# Editing a minibinder against a Streptomyces helix-turn-helix protein

The target was a sigma factor-like helix-turn-helix DNA-binding protein from Streptomyces, or possibly one domain of it.

Target sequence: MPGNTPGEALRELKEQQRTVIRLMYYLECSVAQAAEHLGIPPGTVKSRAFYAVRALRKALEKQDVLGE

Its largely helical site offered aromatic and aliphatic side chains, bordered by charged and polar ones. The binder was a 93-residue minibinder.

Starting binder: MTIEDIAASVEAEVSRNPELRSHGRTFRRHFRRLRRRLGLSPRQALRVGLDLFEDFARHPERYNVLPSFNTNLSGEQKRIILAAVAAARRALQ

Folding the sequences together gives this model.
Amino acid sequence: MPGNTPGEALRELKEQQRTVIRLMYYLECSVAQAAEHLGIPPGTVKSRAFYAVRALRKALEKQDVLGE
Amino acid sequence: MTIEDIAASVEAEVSRNPELRSHGRTFRRHFRRLRRRLGLSPRQALRVGLDLFEDFARHPERYNVLPSFNTNLSGEQKRIILAAVAAARRALQ
Repeated sequence: MPGNTPGEALRELKEQQRTVIRLMYYLECSVAQAAEHLGIPPGTVKSRAFYAVRALRKALEKQDVLGE
Repeated sequence: MTIEDIAASVEAEVSRNPELRSHGRTFRRHFRRLRRRLGLSPRQALRVGLDLFEDFARHPERYNVLPSFNTNLSGEQKRIILAAVAAARRALQ
């Protein structure tokens, strides 16, 4: 089986940012649930999510093939 | 084949294993939500959705957070998810 490079856009993110993406956008945790799981304040979850989304969008823009 | 068709194909391939049907539906839901909530293009949303689904299949322990979310995957189930992801990535080329 080919050794794909999974999570190319996600790989460009810091681990803390990838974790927030998993919790918030895959598992659909609330801010409170994510904060409890991570042992950090809810405000920190919110700010990490904000920066994680920005980093993800930037990574995706780099990978975009201009439309035909 | 549209991006939406590719996303549907992932769900269909995964759902051939009845124990993975909920995960297949979750993939389709995440694809649609990534578009709406993050304003991603269909292509971008599919890329992110595939990345997350692959990450789940390879590292289900990372997703053991909510008691209602089943993270128990057999080796065969992991292979089914990964094959569906690989096929979808080829279709995106």

All structures and binding effects here were computed, and none was measured experimentally. Each candidate was built on the best design so far, called the reference, and compared with it.

## R33V+F56L

With R33V+F56L, the binder was expected to bind about as tightly, so the reference stayed. Binder R33 had rested against target E28, and binder F56 against target Y26. Both smaller replacements only grazed the target, while binder T26 gained contact with target Y26. Neither large side chain appeared essential.

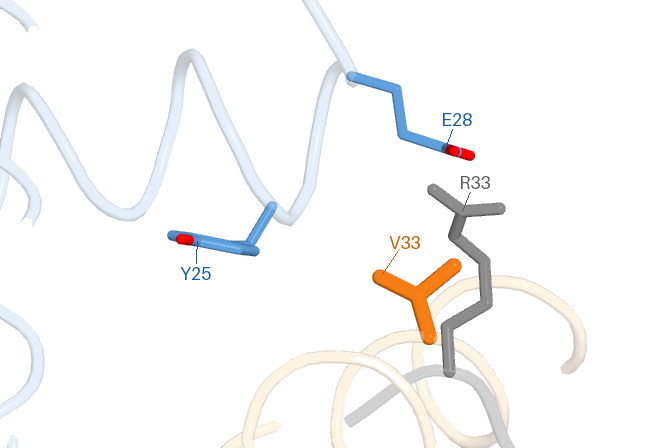
R33V beside target Y25 and E28, with the old side chain gray, the new one orange and target residues blue. Dashes in these pictures mark polar contacts in a single prediction; the description keeps to bonds found in a majority of the models.

## R33N+R89V

The R33N+R89V variant was predicted to bind about as well and was not kept. Binder N33 hydrogen-bonded to target E28 in place of arginine's packing, and binder V89 reached target P6, where arginine had made no lasting contact. These new contacts brought no net benefit.

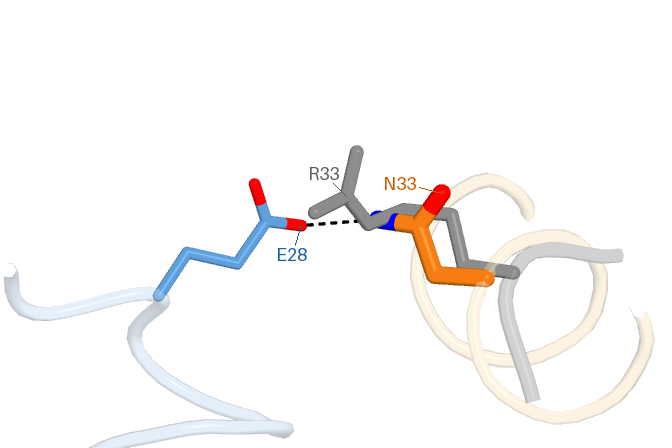
R33N beside target E28.

## F53A+R89L

When introduced into this binder, F53A+R89L impaired predicted binding and was dropped. Binder position 53 only brushed target Y26 before and after, and position 89 stayed disengaged, so the contacts did not explain the loss. Removing the phenyl ring may have weakened the binder's own core.

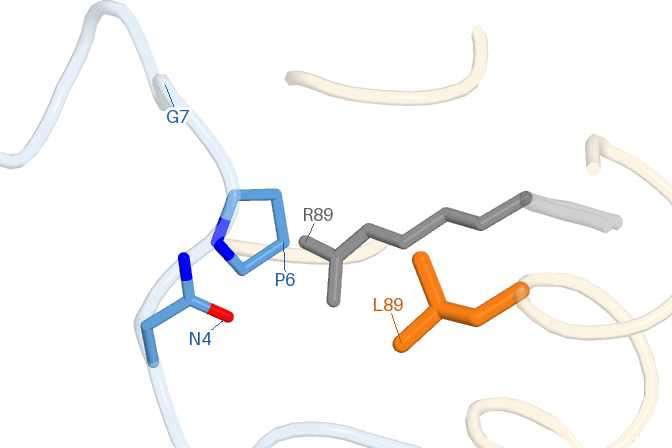
R89L with target N4, P6 and G7.

## R29N+L38I

R29N+L38I registered as a predicted improvement and became the reference. Binder position 29 gave up its salt bridge to target E28. Binder I38 kept leucine's packing against target Y25 and V53 and its backbone hydrogen bond to target R57, and now packed against R57 too. Binder R33 also gained a hydrogen bond to the backbone of target Y25, though some contacts elsewhere disappeared. Isoleucine branches closer to the backbone and may have fitted this patch better, but the paired edits could not be separated.

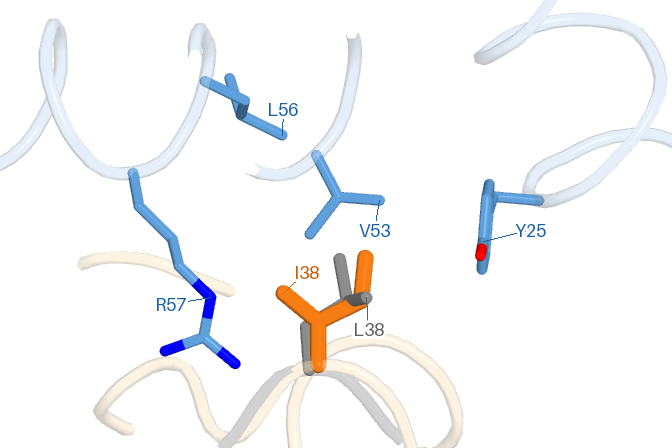
L38I among target Y25, V53, L56 and R57.

## R62W+L66Y

Owing to R62W+L66Y, the modelled complex weakened, and the reference stood. Binder W62 still lay against target R22, now without a like charge. Binder Y66 extended leucine's contact with target C29 to L27 and Q33, hydrogen-bonding to the latter. Both changes looked favorable, leaving the loss unexplained by contacts.

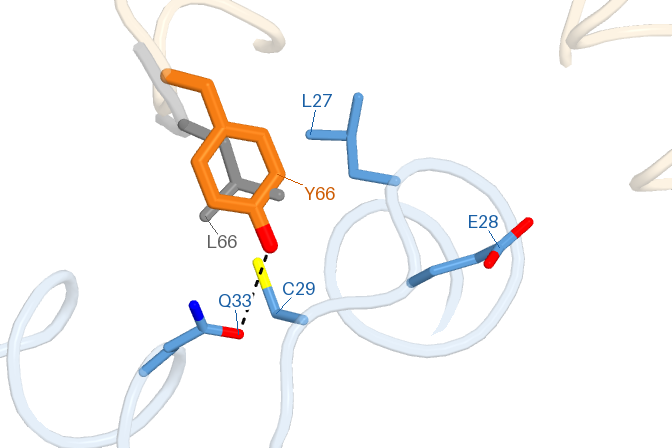
L66Y near target L27, E28, C29 and Q33.

## G39E+V65T

The computed read on G39E+V65T was a large loss in affinity, and the pair was discarded. Binder T65 kept valine's contacts with target L23 and H37 but lost L27, bringing a hydroxyl to a largely nonpolar patch. Binder position 39 hardly met target R57 either way. Glycine permits unusual backbone angles, so replacing it may have strained the loop.

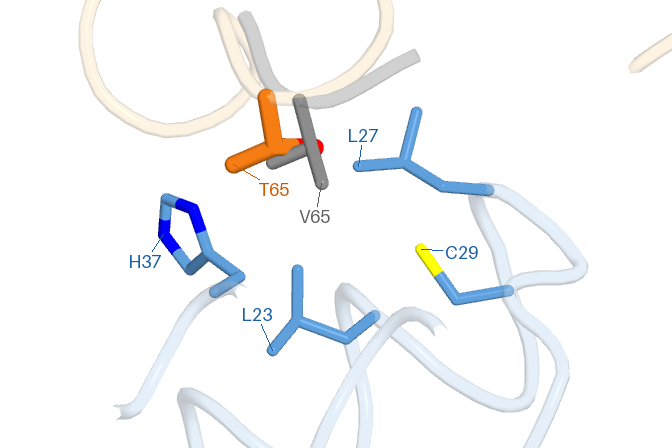
V65T near target L23, L27, C29 and H37.

## R43Q+V65A

With R43Q+V65A, binding was expected to be about as tight, leaving the reference in place. Binder position 43 had no lasting contact in either form. Binder A65 retained target H37 but lost L23 and L27. Valine's full reach thus seemed dispensable, suggesting that the previous loss came from threonine's polarity or from G39E.

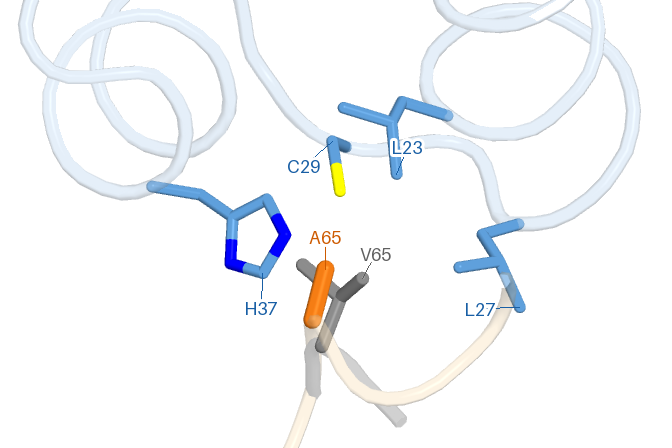
V65A near target L23, L27, C29 and H37.

## F27Y+I38L

The F27Y+I38L variant was predicted to bind worse and was set aside. Binder position 27 lost its faint contact with target Y26. Restoring binder L38 removed the packing against target R57, and binder R33 lost its hydrogen bond to target Y25. This supported a preference for isoleucine, although F27Y could have contributed.

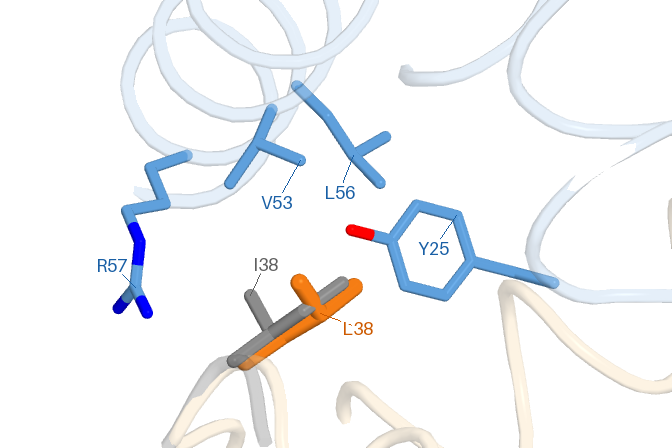
I38L among target Y25, V53, L56 and R57.

## I38T+V48F

Once introduced, I38T+V48F impaired modelled binding and was not retained. The smaller, polar binder T38 kept target V53 and the backbone hydrogen bond but no longer packed against target Y25 or R57. Binder F48 kept target L56 and traded L60 for I21. Either edit could have disturbed the hydrophobic fit.

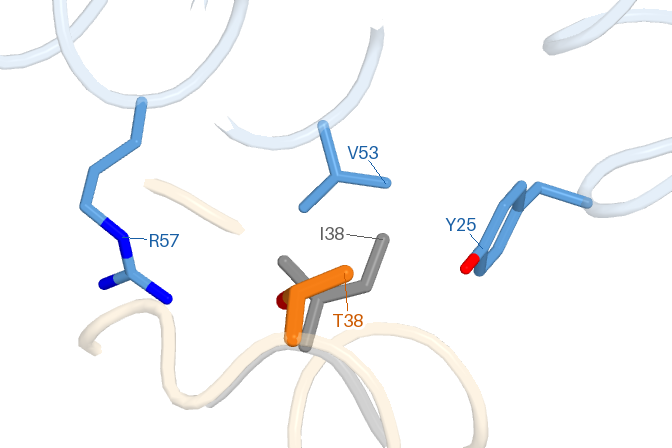
I38T near target Y25, V53 and R57.

## R37Q+D51N

R37Q+D51N registered no real predicted change from the reference, which stayed. Binder Q37 only skimmed target Y25, where arginine had packed. Binder N51 lost aspartate's packing against target G7 but kept the hydrogen bond to its backbone, suggesting that this bond needed no charge.

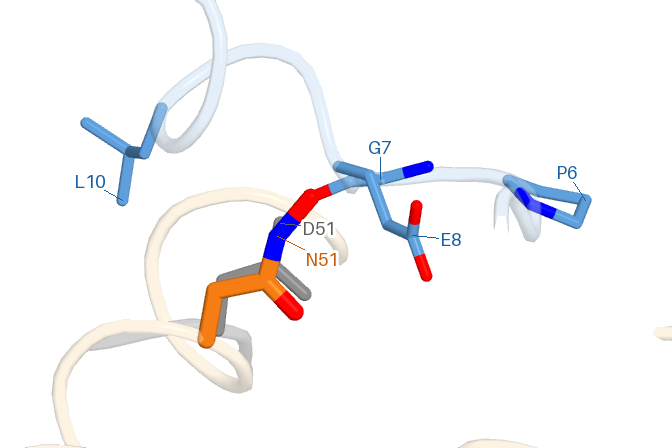
D51N near target P6, G7, E8 and L10.

## G24A+G49A

Owing to G24A+G49A, the modelled complex strengthened, and this candidate became the reference. Neither position held a lasting target contact before or after. Elsewhere, binder D51 gained a hydrogen bond to the backbone of target A9, while binder H30 lost one to that of target Y25. Both glycines sat in helices, and alanine favors helical structure, so the pair may have steadied the binder's fold.

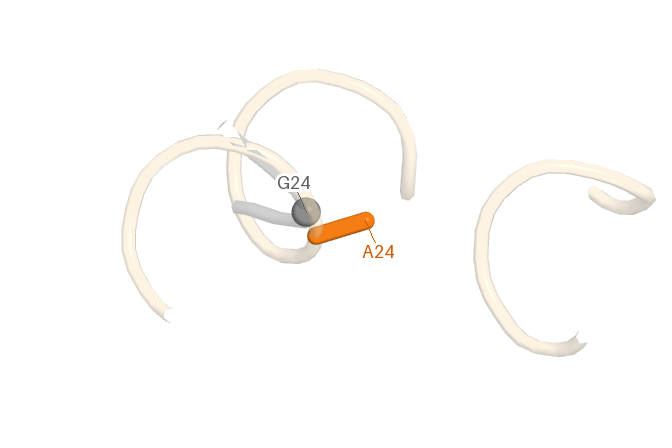
G24A, with no target residue close enough to be drawn.

## N29R+L92M

The computed read on N29R+L92M was probably no real difference, and it was not kept. Binder R29 regained the salt bridge to target E28 that asparagine lacked, while position 92 remained out of contact. Binder R33 lost its hydrogen bond to target Y25, possibly offsetting the gain.

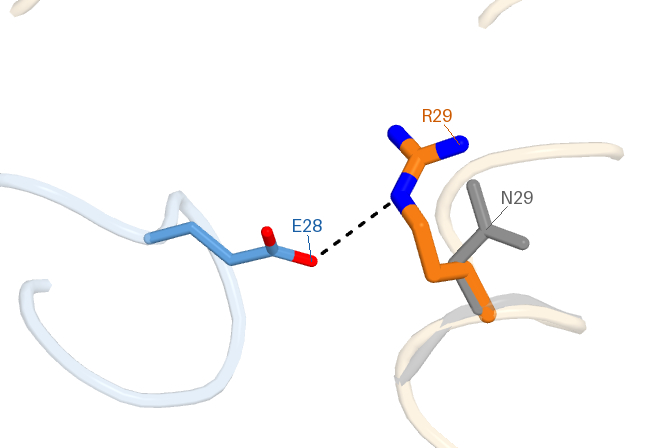
N29R beside target E28.

## N29R+N70D

With N29R+N70D, the binder was expected to hold about as tightly, and the reference remained. Binder loop position 70 engaged the target in neither form. The salt bridge from binder R29 to target E28 returned, while binder R33 lost both its packing and its hydrogen bond with target Y25.

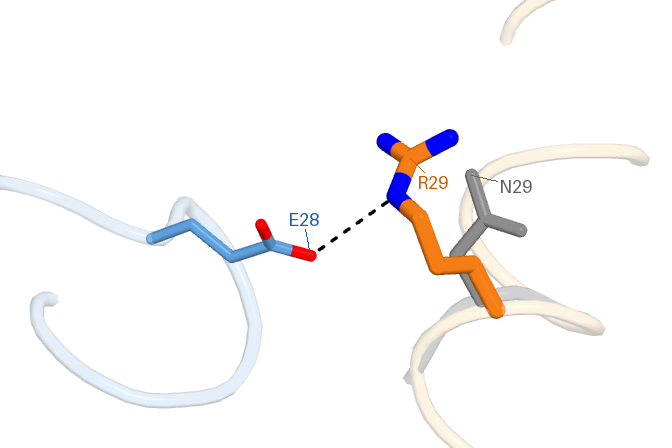
N29R near target E28.

## Y63T+L66M

The Y63T+L66M variant was predicted to bind far worse and was rejected. Binder Y63 had lain against target R22, Y26 and L27, and binder L66 against target C29 and Q33. The candidate could not be placed reliably on the target, so its contacts were unknown. Losing the broad aromatic ring was a plausible cause, though L66M was not tested alone.

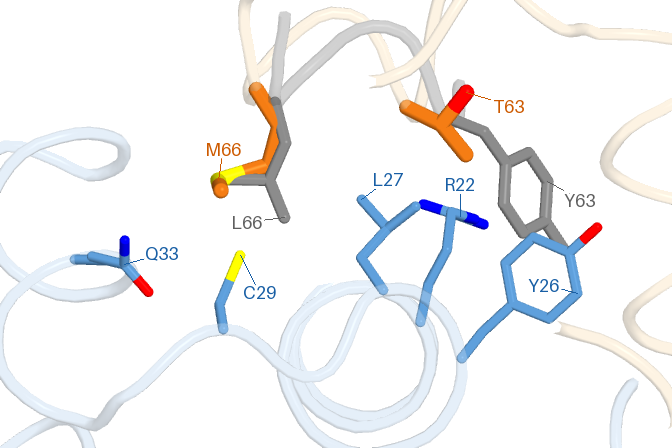
Y63T+L66M with target R22, Y26, L27, C29 and Q33.

## N29R+R32N

Introducing N29R+R32N had essentially no effect on predicted binding, so the reference held. Binder position 32 had no lasting contact either way. Again binder R29 paired with target E28 as binder R33 let go of target Y25. An exposed salt bridge competes with water, which may also have limited its value.

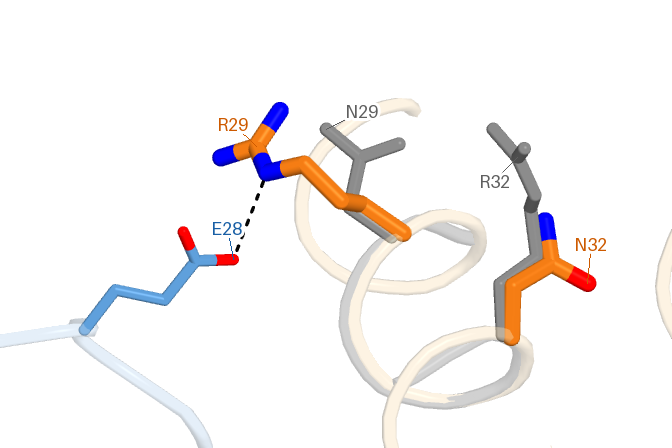
N29R+R32N with target E28.

## R33Y+L40G

R33Y+L40G registered as a large predicted regression and was dropped. Binder Y33 still leaned on target Y25 but lacked arginine's hydrogen bond there and its salt bridge to target E28. Binder G40 lost leucine's contact with target L60, and binder I38 came away from target Y25 and V53. Earlier candidates had tolerated smaller residues at position 33, which cast suspicion on L40G without clearing the bulky tyrosine.

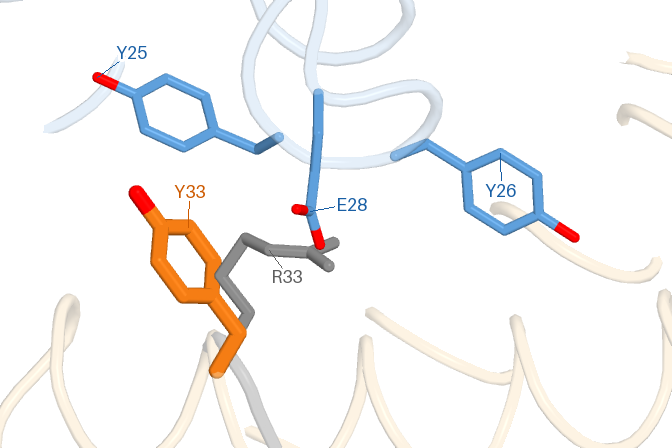
R33Y near target Y25, Y26 and E28.

## T26Y+V65H

Owing to T26Y+V65H, the modelled complex weakened greatly, and the reference stayed. The binder's new tyrosine added target L27 to threonine's contact with target Y26. Binder H65 kept valine's partners and added a backbone hydrogen bond to target H37. Elsewhere, binder D51 lost its bond to target A9, and binder L66 left target Q33. The contacts did not readily explain so large a loss, though the bulkier side chains may have shifted the fit.

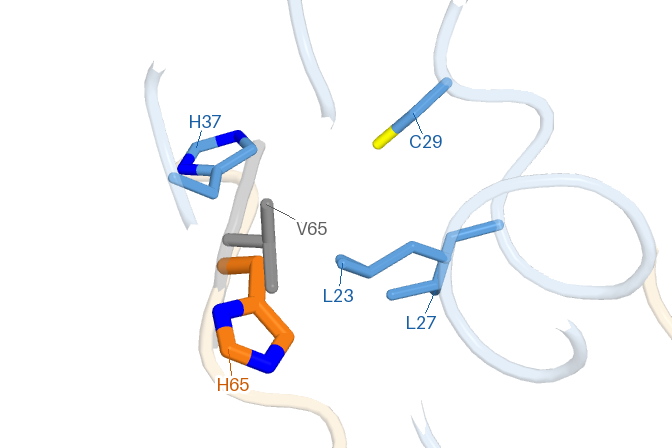
V65H near target L23, L27, C29 and H37.

## The final design and what the target wanted

The best design carried G24A+R29N+L38I+G49A. It was predicted to bind better than the starting binder, with a confidently modelled interface.

Final binder: MTIEDIAASVEAEVSRNPELRSHARTFRNHFRRLRRRIGLSPRQALRVALDLFEDFARHPERYNVLPSFNTNLSGEQKRIILAAVAAARRALQ

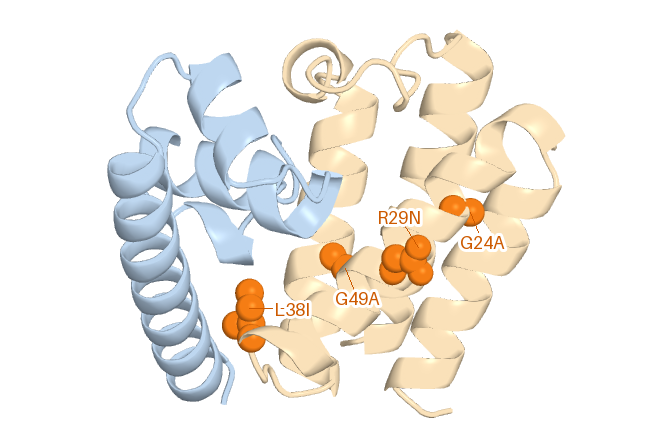
The whole final complex, with the target pale blue, the binder pale orange and side chains that differ from the start as orange spheres.

The predictions favored a binder covering two hydrophobic patches. Aliphatic binder residues I38, L40 and V48 covered target Y25, V53, L56 and L60, with isoleucine apparently preferred at 38. Binder L52, Y63, V65 and F69 covered the region around target L23, Y26 and L27, where an aromatic ring at 63 and a small nonpolar residue at 65 seemed best suited. Around these patches, binder R33, R47 and D55 formed salt bridges with target E28, D64 and R22, respectively, although the latter two were never edited. Away from the interface, the predictions favored alanines together at helical positions 24 and 49.

They argued against stripping the side chain from binder position 40, shrinking 53 or 63, replacing G39, putting polar residues at 38 or 65, and placing bulky aromatics at 26, 33, 48, 62 or 66. Each warning came from paired edits and so remained tentative. Extra contacts, including another salt bridge to target E28, did not by themselves ensure better predicted binding.